The starting design was a nanobody sitting against a mostly helical face of its target, an EAL domain-containing protein.

Nanobody: QVQLVESGGGLVQAGGSLRLSCAASGSTDSIFMMGWYRQAPGKQRELVAAILFFGDTLYADSVKGRFTLSRDNAKNTVYLQMNSLKPEDTAVYYCNVLGEDDYWGQGTQVTVSS

Target: MSMAFQPIVDNAKHQIYAYEALVRGPKEEPAGFILNQINDRNRYFFDQAARVTAIRLAAELGLSSSDCQTMLSINFMPNAIYNPKTCIRATIEAAKLYHFDLNRLIFEVAEAEKIVDRNHLMNIIDVYRYHGFTIAL

In silico complex, binder last:
């Protein structure tokens, strides 16, 4: 698994506001190469692996620097999450390991995700915001 | 539930080596990440090394090049090979298994004498 990073521009300030992490195969294959391998049994694992990989690779590109205010946007799958408190631990540990400020992480609900349980989604949002993450819908 | 069996800790002189082992059994179908944390007296628990189910590894900067994490998928077992040990590596080492739930070993003492 690898990532491509696409800039998100703040048009009012003419500045890059964030980079969106877009999943790719190990040899930079398009996202379909990875997404076609996702099923109900492995969905949680892919969601977690994508978060950790995005943080690691963004840090290797220098985005974790304390002088950098640019956000990192990570797509996630709310329906894959059983316990949001447990699920976010790997993300927090990766961010600590790579010195990535949690306040610079945006979690965006994947566009293809159909929300099955709205109360569960709200609980995920509350847990993530408590830890300082930003959620984009 | 997941049960963890840790082994391999002990006392070793600086520059020496140890190998930690952690075997997971029980409801292991949903394991995402396996690895090791450590906690020295008066310090917070920190990640040492972890391996994702895709095989990708994470290492703390303080152990890169000295420690190697490996996994035997058939046995749901991870091994931490610790080489060139330093007194600063002295801590209780905890096996951690992360899946839908979070599981911790009881901890094993590693003591590195100067």
């Amino acid at each position: 698994m690898s990532m491509a990073f696409q800039p998100i521009v703040d048009n009012a300030k003419h500045q890059i506001y964030a980079y969106e992490a877009l999943v790719r195969g190990p040899k930079e294959e398009p996202a379909g190469f990875i997404l076609n391998q996702i099923n109900d049994r492995n969905r949680y694992f892919f969601d977690q692996a994508a978060r950790v990989t995005a943080i690691r690779l963004a840090a290797e590109l220098g985005l974790s620097s304390s002088d950098c205010q640019t956000m990192l946007s990570i797509n996630f799958m709310p329906n894959a999450i059983y316990n949001p408190k447990t699920c976010i631990r790997a993300t927090i540990e990766a961010a600590k390991l790579y010195h990535f400020d949690l306040n610079r992480l945006i979690f965006e609900v994947a566009e293809a995700e159909k929300i099955v349980d709205r109360n569960h989604l709200m609980n995920i949002i509350d847990v993530y915001r408590y830890h300082g993450f930003t959620i984009a819908l | 539930q997941v049960q963890l069996v840790e082994s391999g800790g002990g006392l070793v002189q600086a520059g020496g080596s140890l190998r930690l082992s952690c075997a997971a059994s029980g409801s292991t179908d949903s394991i995402f990440m396996m690895g090791w944390y450590r906690q020295a007296p008066g310090k917070q628990r920190e990640l040492v090394a972890a391996i994702l189910f895709f095989g990708d590894t994470l290492y703390a900067d303080s152990v890169k090049g000295r420690f190697t994490l490996s996994r035997d998928n058939a046995k749901n077992t991870v091994y931490l090979q610790m080489n060139s040990l330093k007194p600063e590596d002295t801590a209780v080492y905890y096996c951690n298994v992360l899946g839908e739930d979070d599981y911790w070993g009881q901890g094993t003492q590693v003591t590195v004498s100067s």

Numbering runs sequentially along each chain, with no antibody scheme. The binder's S30 and F32 (CDR1) and F53 and F54 (CDR2) gathered around target F45 and its neighbors. Binder M33, Y37 and L58 reached target A90, E93 and Y98 respectively, while D102 (CDR3) formed a salt bridge with target R89. All structures and binding outcomes here were computed, not measured.

The first candidate, S30G, removed a side chain that rested on target F45. The variant was predicted to bind about as well as its parent. Glycine only grazed F45, and binder D61 gained a hydrogen bond to target H99. The serine seemed dispensable, but ties were not carried forward.

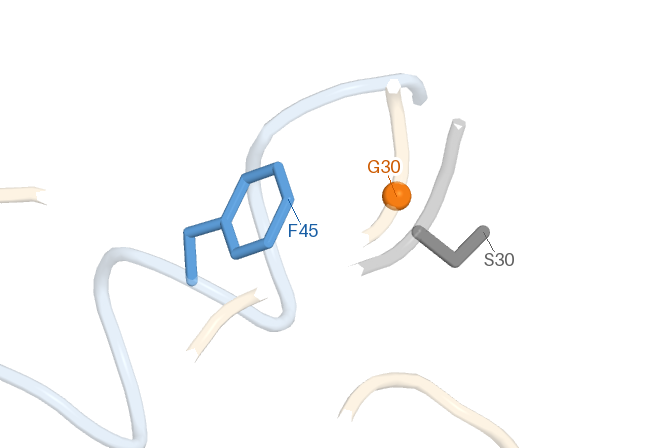
S30G beside target F45, with the old side chain gray, the new one orange and the target blue. Throughout, dashed lines are the polar contacts of just the one model drawn; a bond that most other predictions lack is treated as absent in the text.

M33W replaced a CDR1 methionine lying against target A90. Predicted affinity improved greatly, and this became the parent sequence. Tryptophan kept A90 and reached target E93, probably because its broad ring covered more of the helix around the small alanine. Binder F32, L47 and F54 also gained contacts with target Y44, E93 and F45 respectively, while S30 eased off F45.

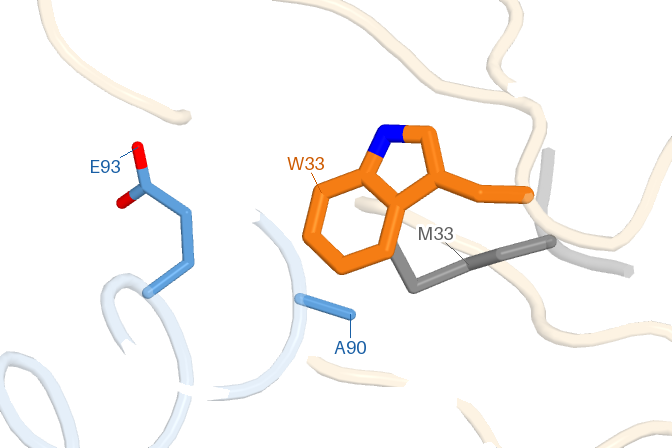
M33W with target A90 and E93.

F32I changed a ring nestled among target Y44, F45, Q48 and T86. With it in place, the modeled binder fell far short of the parent sequence. Isoleucine lost T86, as did binder L98, and binder L47 left target E93. A smaller, branched side chain apparently could not fill the space the ring had spanned.

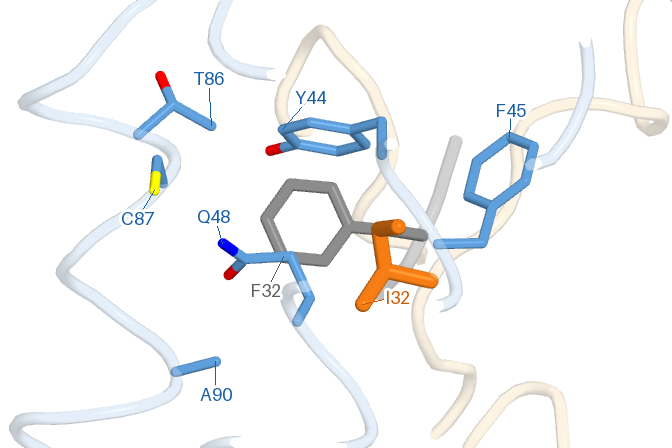
F32I among target Y44, F45, Q48 and T86.

Y59W enlarged a CDR2 residue that only brushed target L97. Predicted binding appeared unaffected. Tryptophan stayed just as peripheral, which may explain the tie, although binder S30 and L58 picked up target Y82 and A94 respectively.

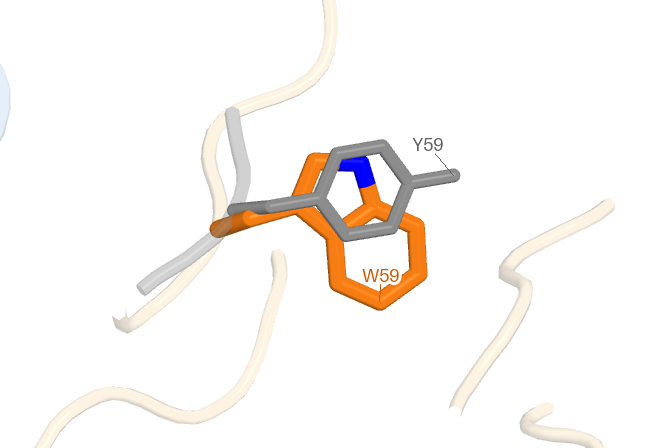
Y59W, with no target residue close enough to draw.

G99A added a methyl group to a CDR3 glycine skimming target Y44 and T86. This variant was expected to bind about the same. Alanine merely grazed T86, so the methyl probably found little to bury against.

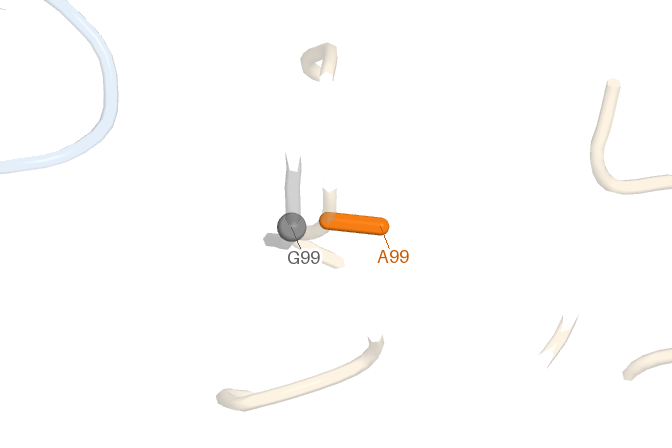
G99A, with no target residue within drawing range.

E100Y swapped out a CDR3 glutamate leaning on target Y82. Computed affinity was maintained. Tyrosine kept that contact and added a backbone hydrogen bond to target N83, suggesting that the charge was not essential.

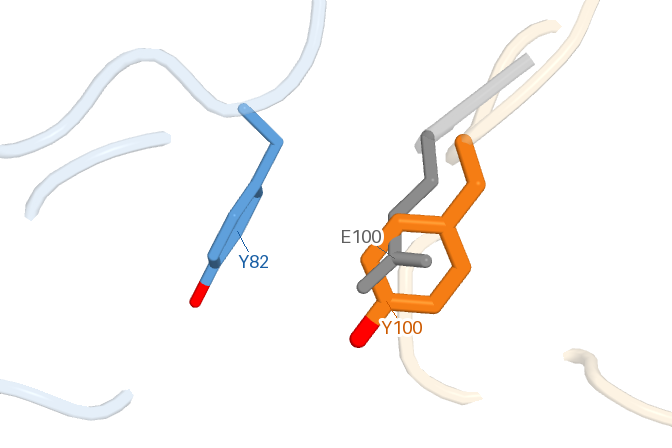
E100Y beside target Y82.

F54V shrank a side chain lying across target F45, F46 and A49. With valine in place, the binder was predicted to match the parent sequence. Valine reached the same residues, so a smaller hydrophobe apparently sufficed. Binder D56 also gained a salt bridge to target R56, and binder G99 a backbone hydrogen bond to target T86, which may have compensated for the lost bulk.

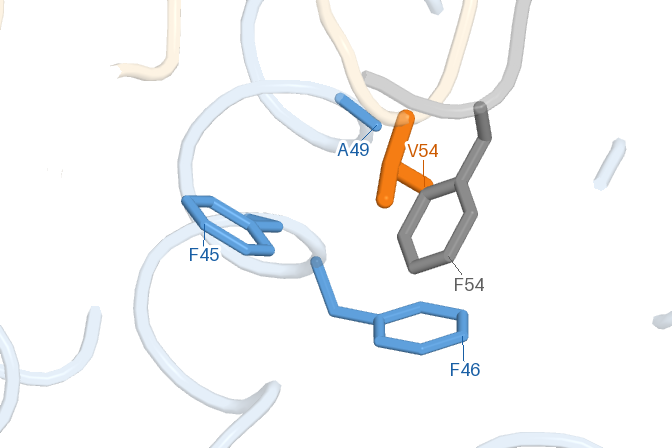
F54V with target F45, F46 and A49.

D29N neutralized a CDR1 aspartate at the fringe of target F45. Modeled binding looked unchanged. Asparagine was equally marginal, probably too far out for charge to matter.

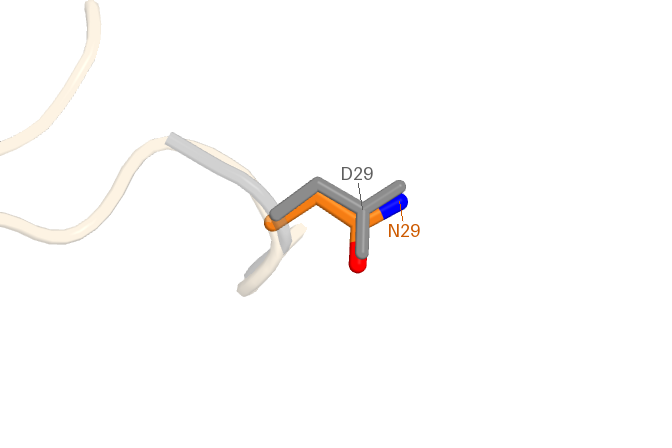
D29N, with no target residue near enough to show.

L58R put a positive charge where leucine lay against target L97 and Y98. The variant was predicted to bind far worse. Arginine formed a salt bridge with target E93 and contacted K96 and L97, but the pose shifted. Despite new contacts elsewhere, binder F32 lost target Y44 and F45, and binder W33 lost target A90. That packing was likely worth more than the new ion pair.

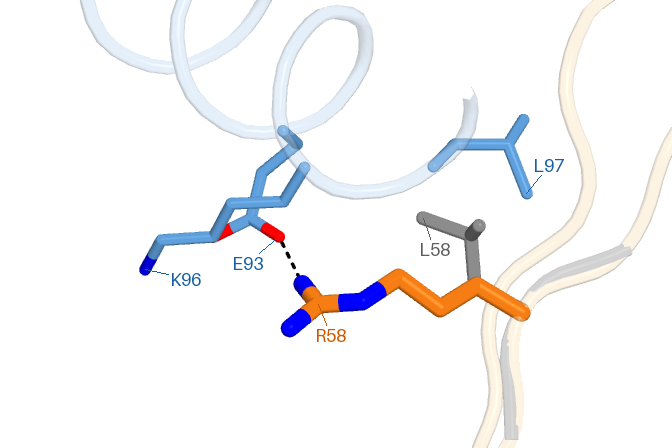
L58R with target E93, K96 and L97, the old binder overlaid on the new pose.

S30Y replaced a serine that now only skirted target Y44, F45 and Y82. Predicted affinity held steady. Tyrosine settled against Y82, a contact perhaps too exposed to add much.

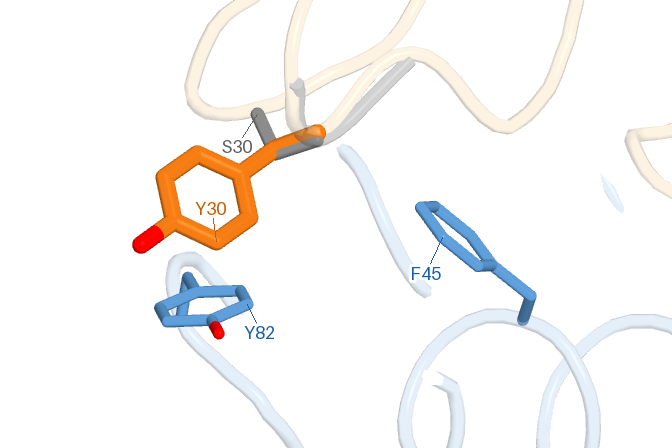
S30Y near target F45 and Y82.

L98I altered a CDR3 leucine resting on target T86 and R89. With this mutation, the modeled binder kept level with the parent sequence. Isoleucine held both contacts, so the isomers seemed interchangeable. Binder F32 also reached target C87, and binder G99 made a backbone hydrogen bond to target Y44.

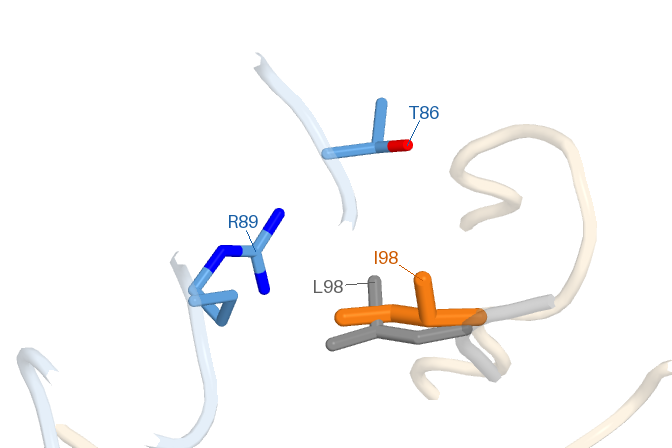
L98I with target T86 and R89.

S30V revisited the serine hovering near target Y44, F45 and Y82. In its presence, computed binding appeared unaffected. Valine met Y82 as tyrosine had, again suggesting that packing there counted for little.

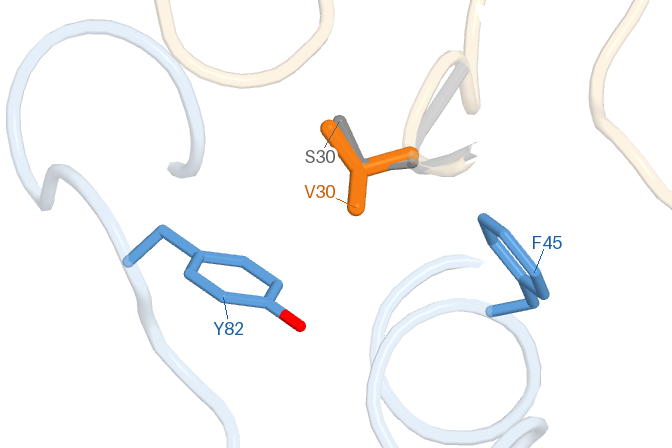
S30V near target F45 and Y82.

D101Q removed a CDR3 charge in light contact with target N83 and T86. The prediction was for about the same binding. Glutamine remained loosely engaged, a plausible reason for the tie, though binder L52 gained target Q48 and the G99 backbone hydrogen-bonded to target T86.

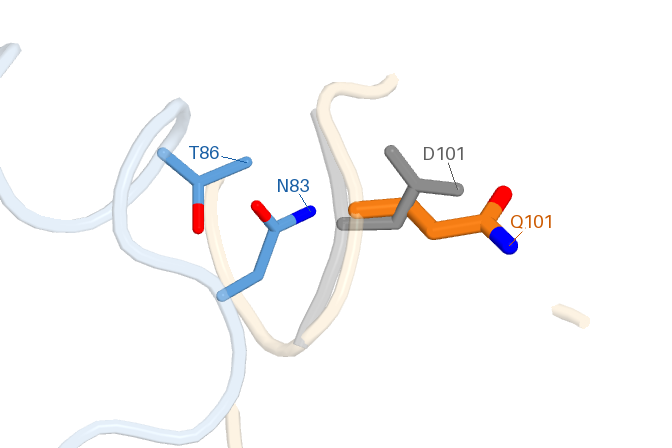
D101Q beside target N83 and T86.

L58Y put a ring in place of the leucine against target L97 and Y98. Modeled affinity was maintained. Tyrosine kept Y98 and traded L97 for target V52 and R56, while binder L47 lost target E93. It looked like an even exchange of packing.

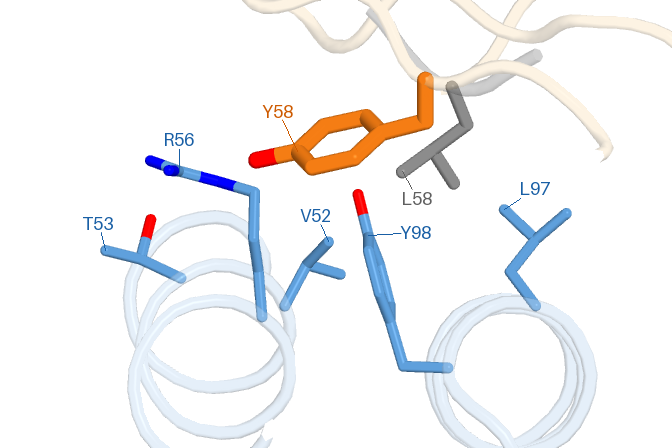
L58Y among target V52, R56, L97 and Y98.

D101N put an amide in place of the aspartate bordering target N83 and T86. The resulting binder was expected to match the parent sequence. Asparagine hardly engaged either residue, and binder G99 again bonded through its backbone to T86. The charge seemed unnecessary in this background.

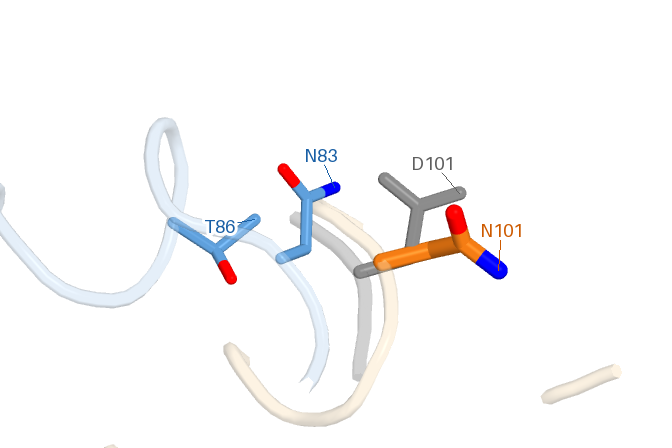
D101N beside target N83 and T86.

E100P introduced proline where glutamate met target Y82. Predicted binding appeared unchanged. The Y82 contact survived, and binder P100 and G99 made backbone hydrogen bonds to target N83 and T86 respectively. The loop apparently tolerated very different side chains here.

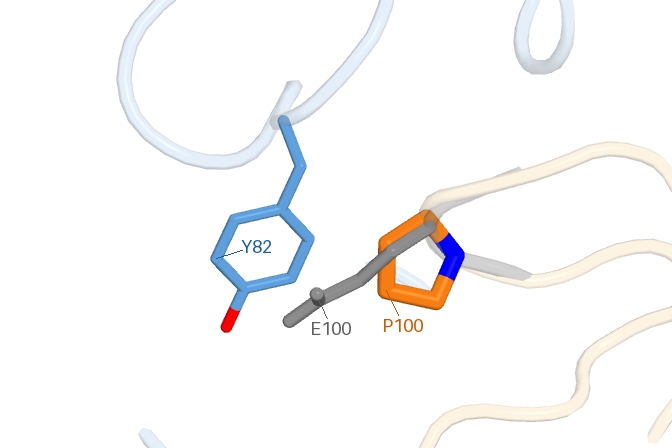
E100P beside target Y82.

D56V replaced a CDR2 aspartate that scarcely reached target A49 and T53. This variant was predicted to bind better and became the parent sequence. Valine sat against target A49 and V52, a nonpolar patch that probably suited it better than a carboxylate. Binder L52 gained target Q48, and binder F54 gained target M1 and N42, while binder L47 and L58 lost target E93 and L97 respectively.

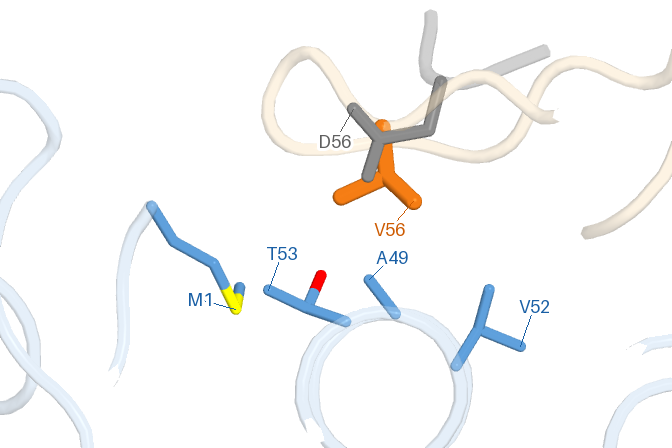
D56V with target M1, A49, V52 and T53.

F54N substituted a small polar residue for the ring now covering target M1, N42, F45, F46 and A49. Predicted affinity worsened sharply. Asparagine only grazed A49, and binder L52 and V56 lost target Q48 and A49 respectively. Binder Y37 also lost its hydrogen bond to target R89, although L58 gained some packing. Since valine had been tolerated in the previous parent, losing hydrophobic character was a likelier cause than size alone.

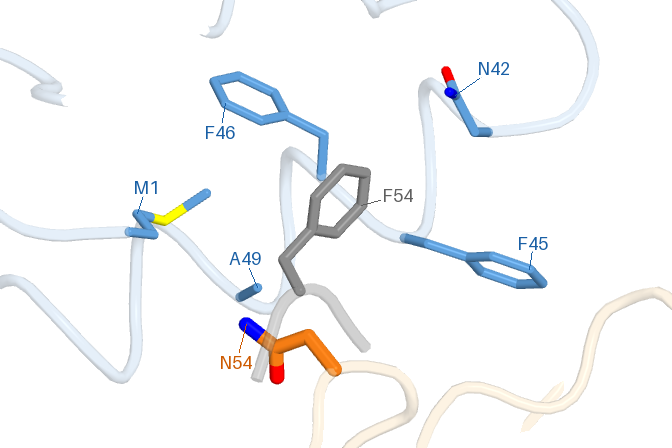
F54N among target M1, N42, F45, F46 and A49.

The best design carried M33W and D56V. It had a confidently modeled interface and was predicted to bind far better than the start.

Its sequence: QVQLVESGGGLVQAGGSLRLSCAASGSTDSIFWMGWYRQAPGKQRELVAAILFFGVTLYADSVKGRFTLSRDNAKNTVYLQMNSLKPEDTAVYYCNVLGEDDYWGQGTQVTVSS

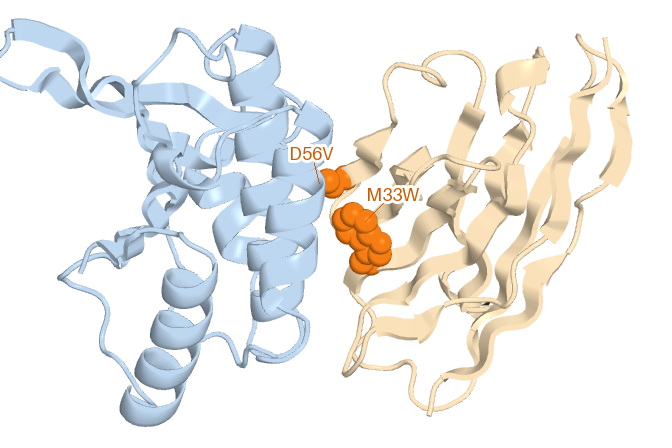
The whole final complex, with the target pale blue, the binder pale orange and the M33W and D56V side chains as orange spheres.

For this target, the predictions favored hydrophobic coverage of the helices around F45, A49 and A90. On the binder, that meant an aromatic ring at 32, tryptophan at 33, phenylalanine or valine at 54, valine at 56, and leucine or tyrosine at 58, with L52 and F53 packing alongside. Polar contacts completed the final model: binder Y37 hydrogen-bonded to target R89 and E93, the CDR3 backbone to target N83 and T86, and binder D101 and D102 paired with target K85 and R89 respectively. Y37 and D102 were never varied, and the mutations tried at binder 29, 30, 59 and 98 to 101 made little predicted difference. The changes to avoid, by these predictions, were trading the ring at 32 for isoleucine, making 54 small and polar, and putting arginine at 58, where a new salt bridge came with a shifted pose and lost central packing.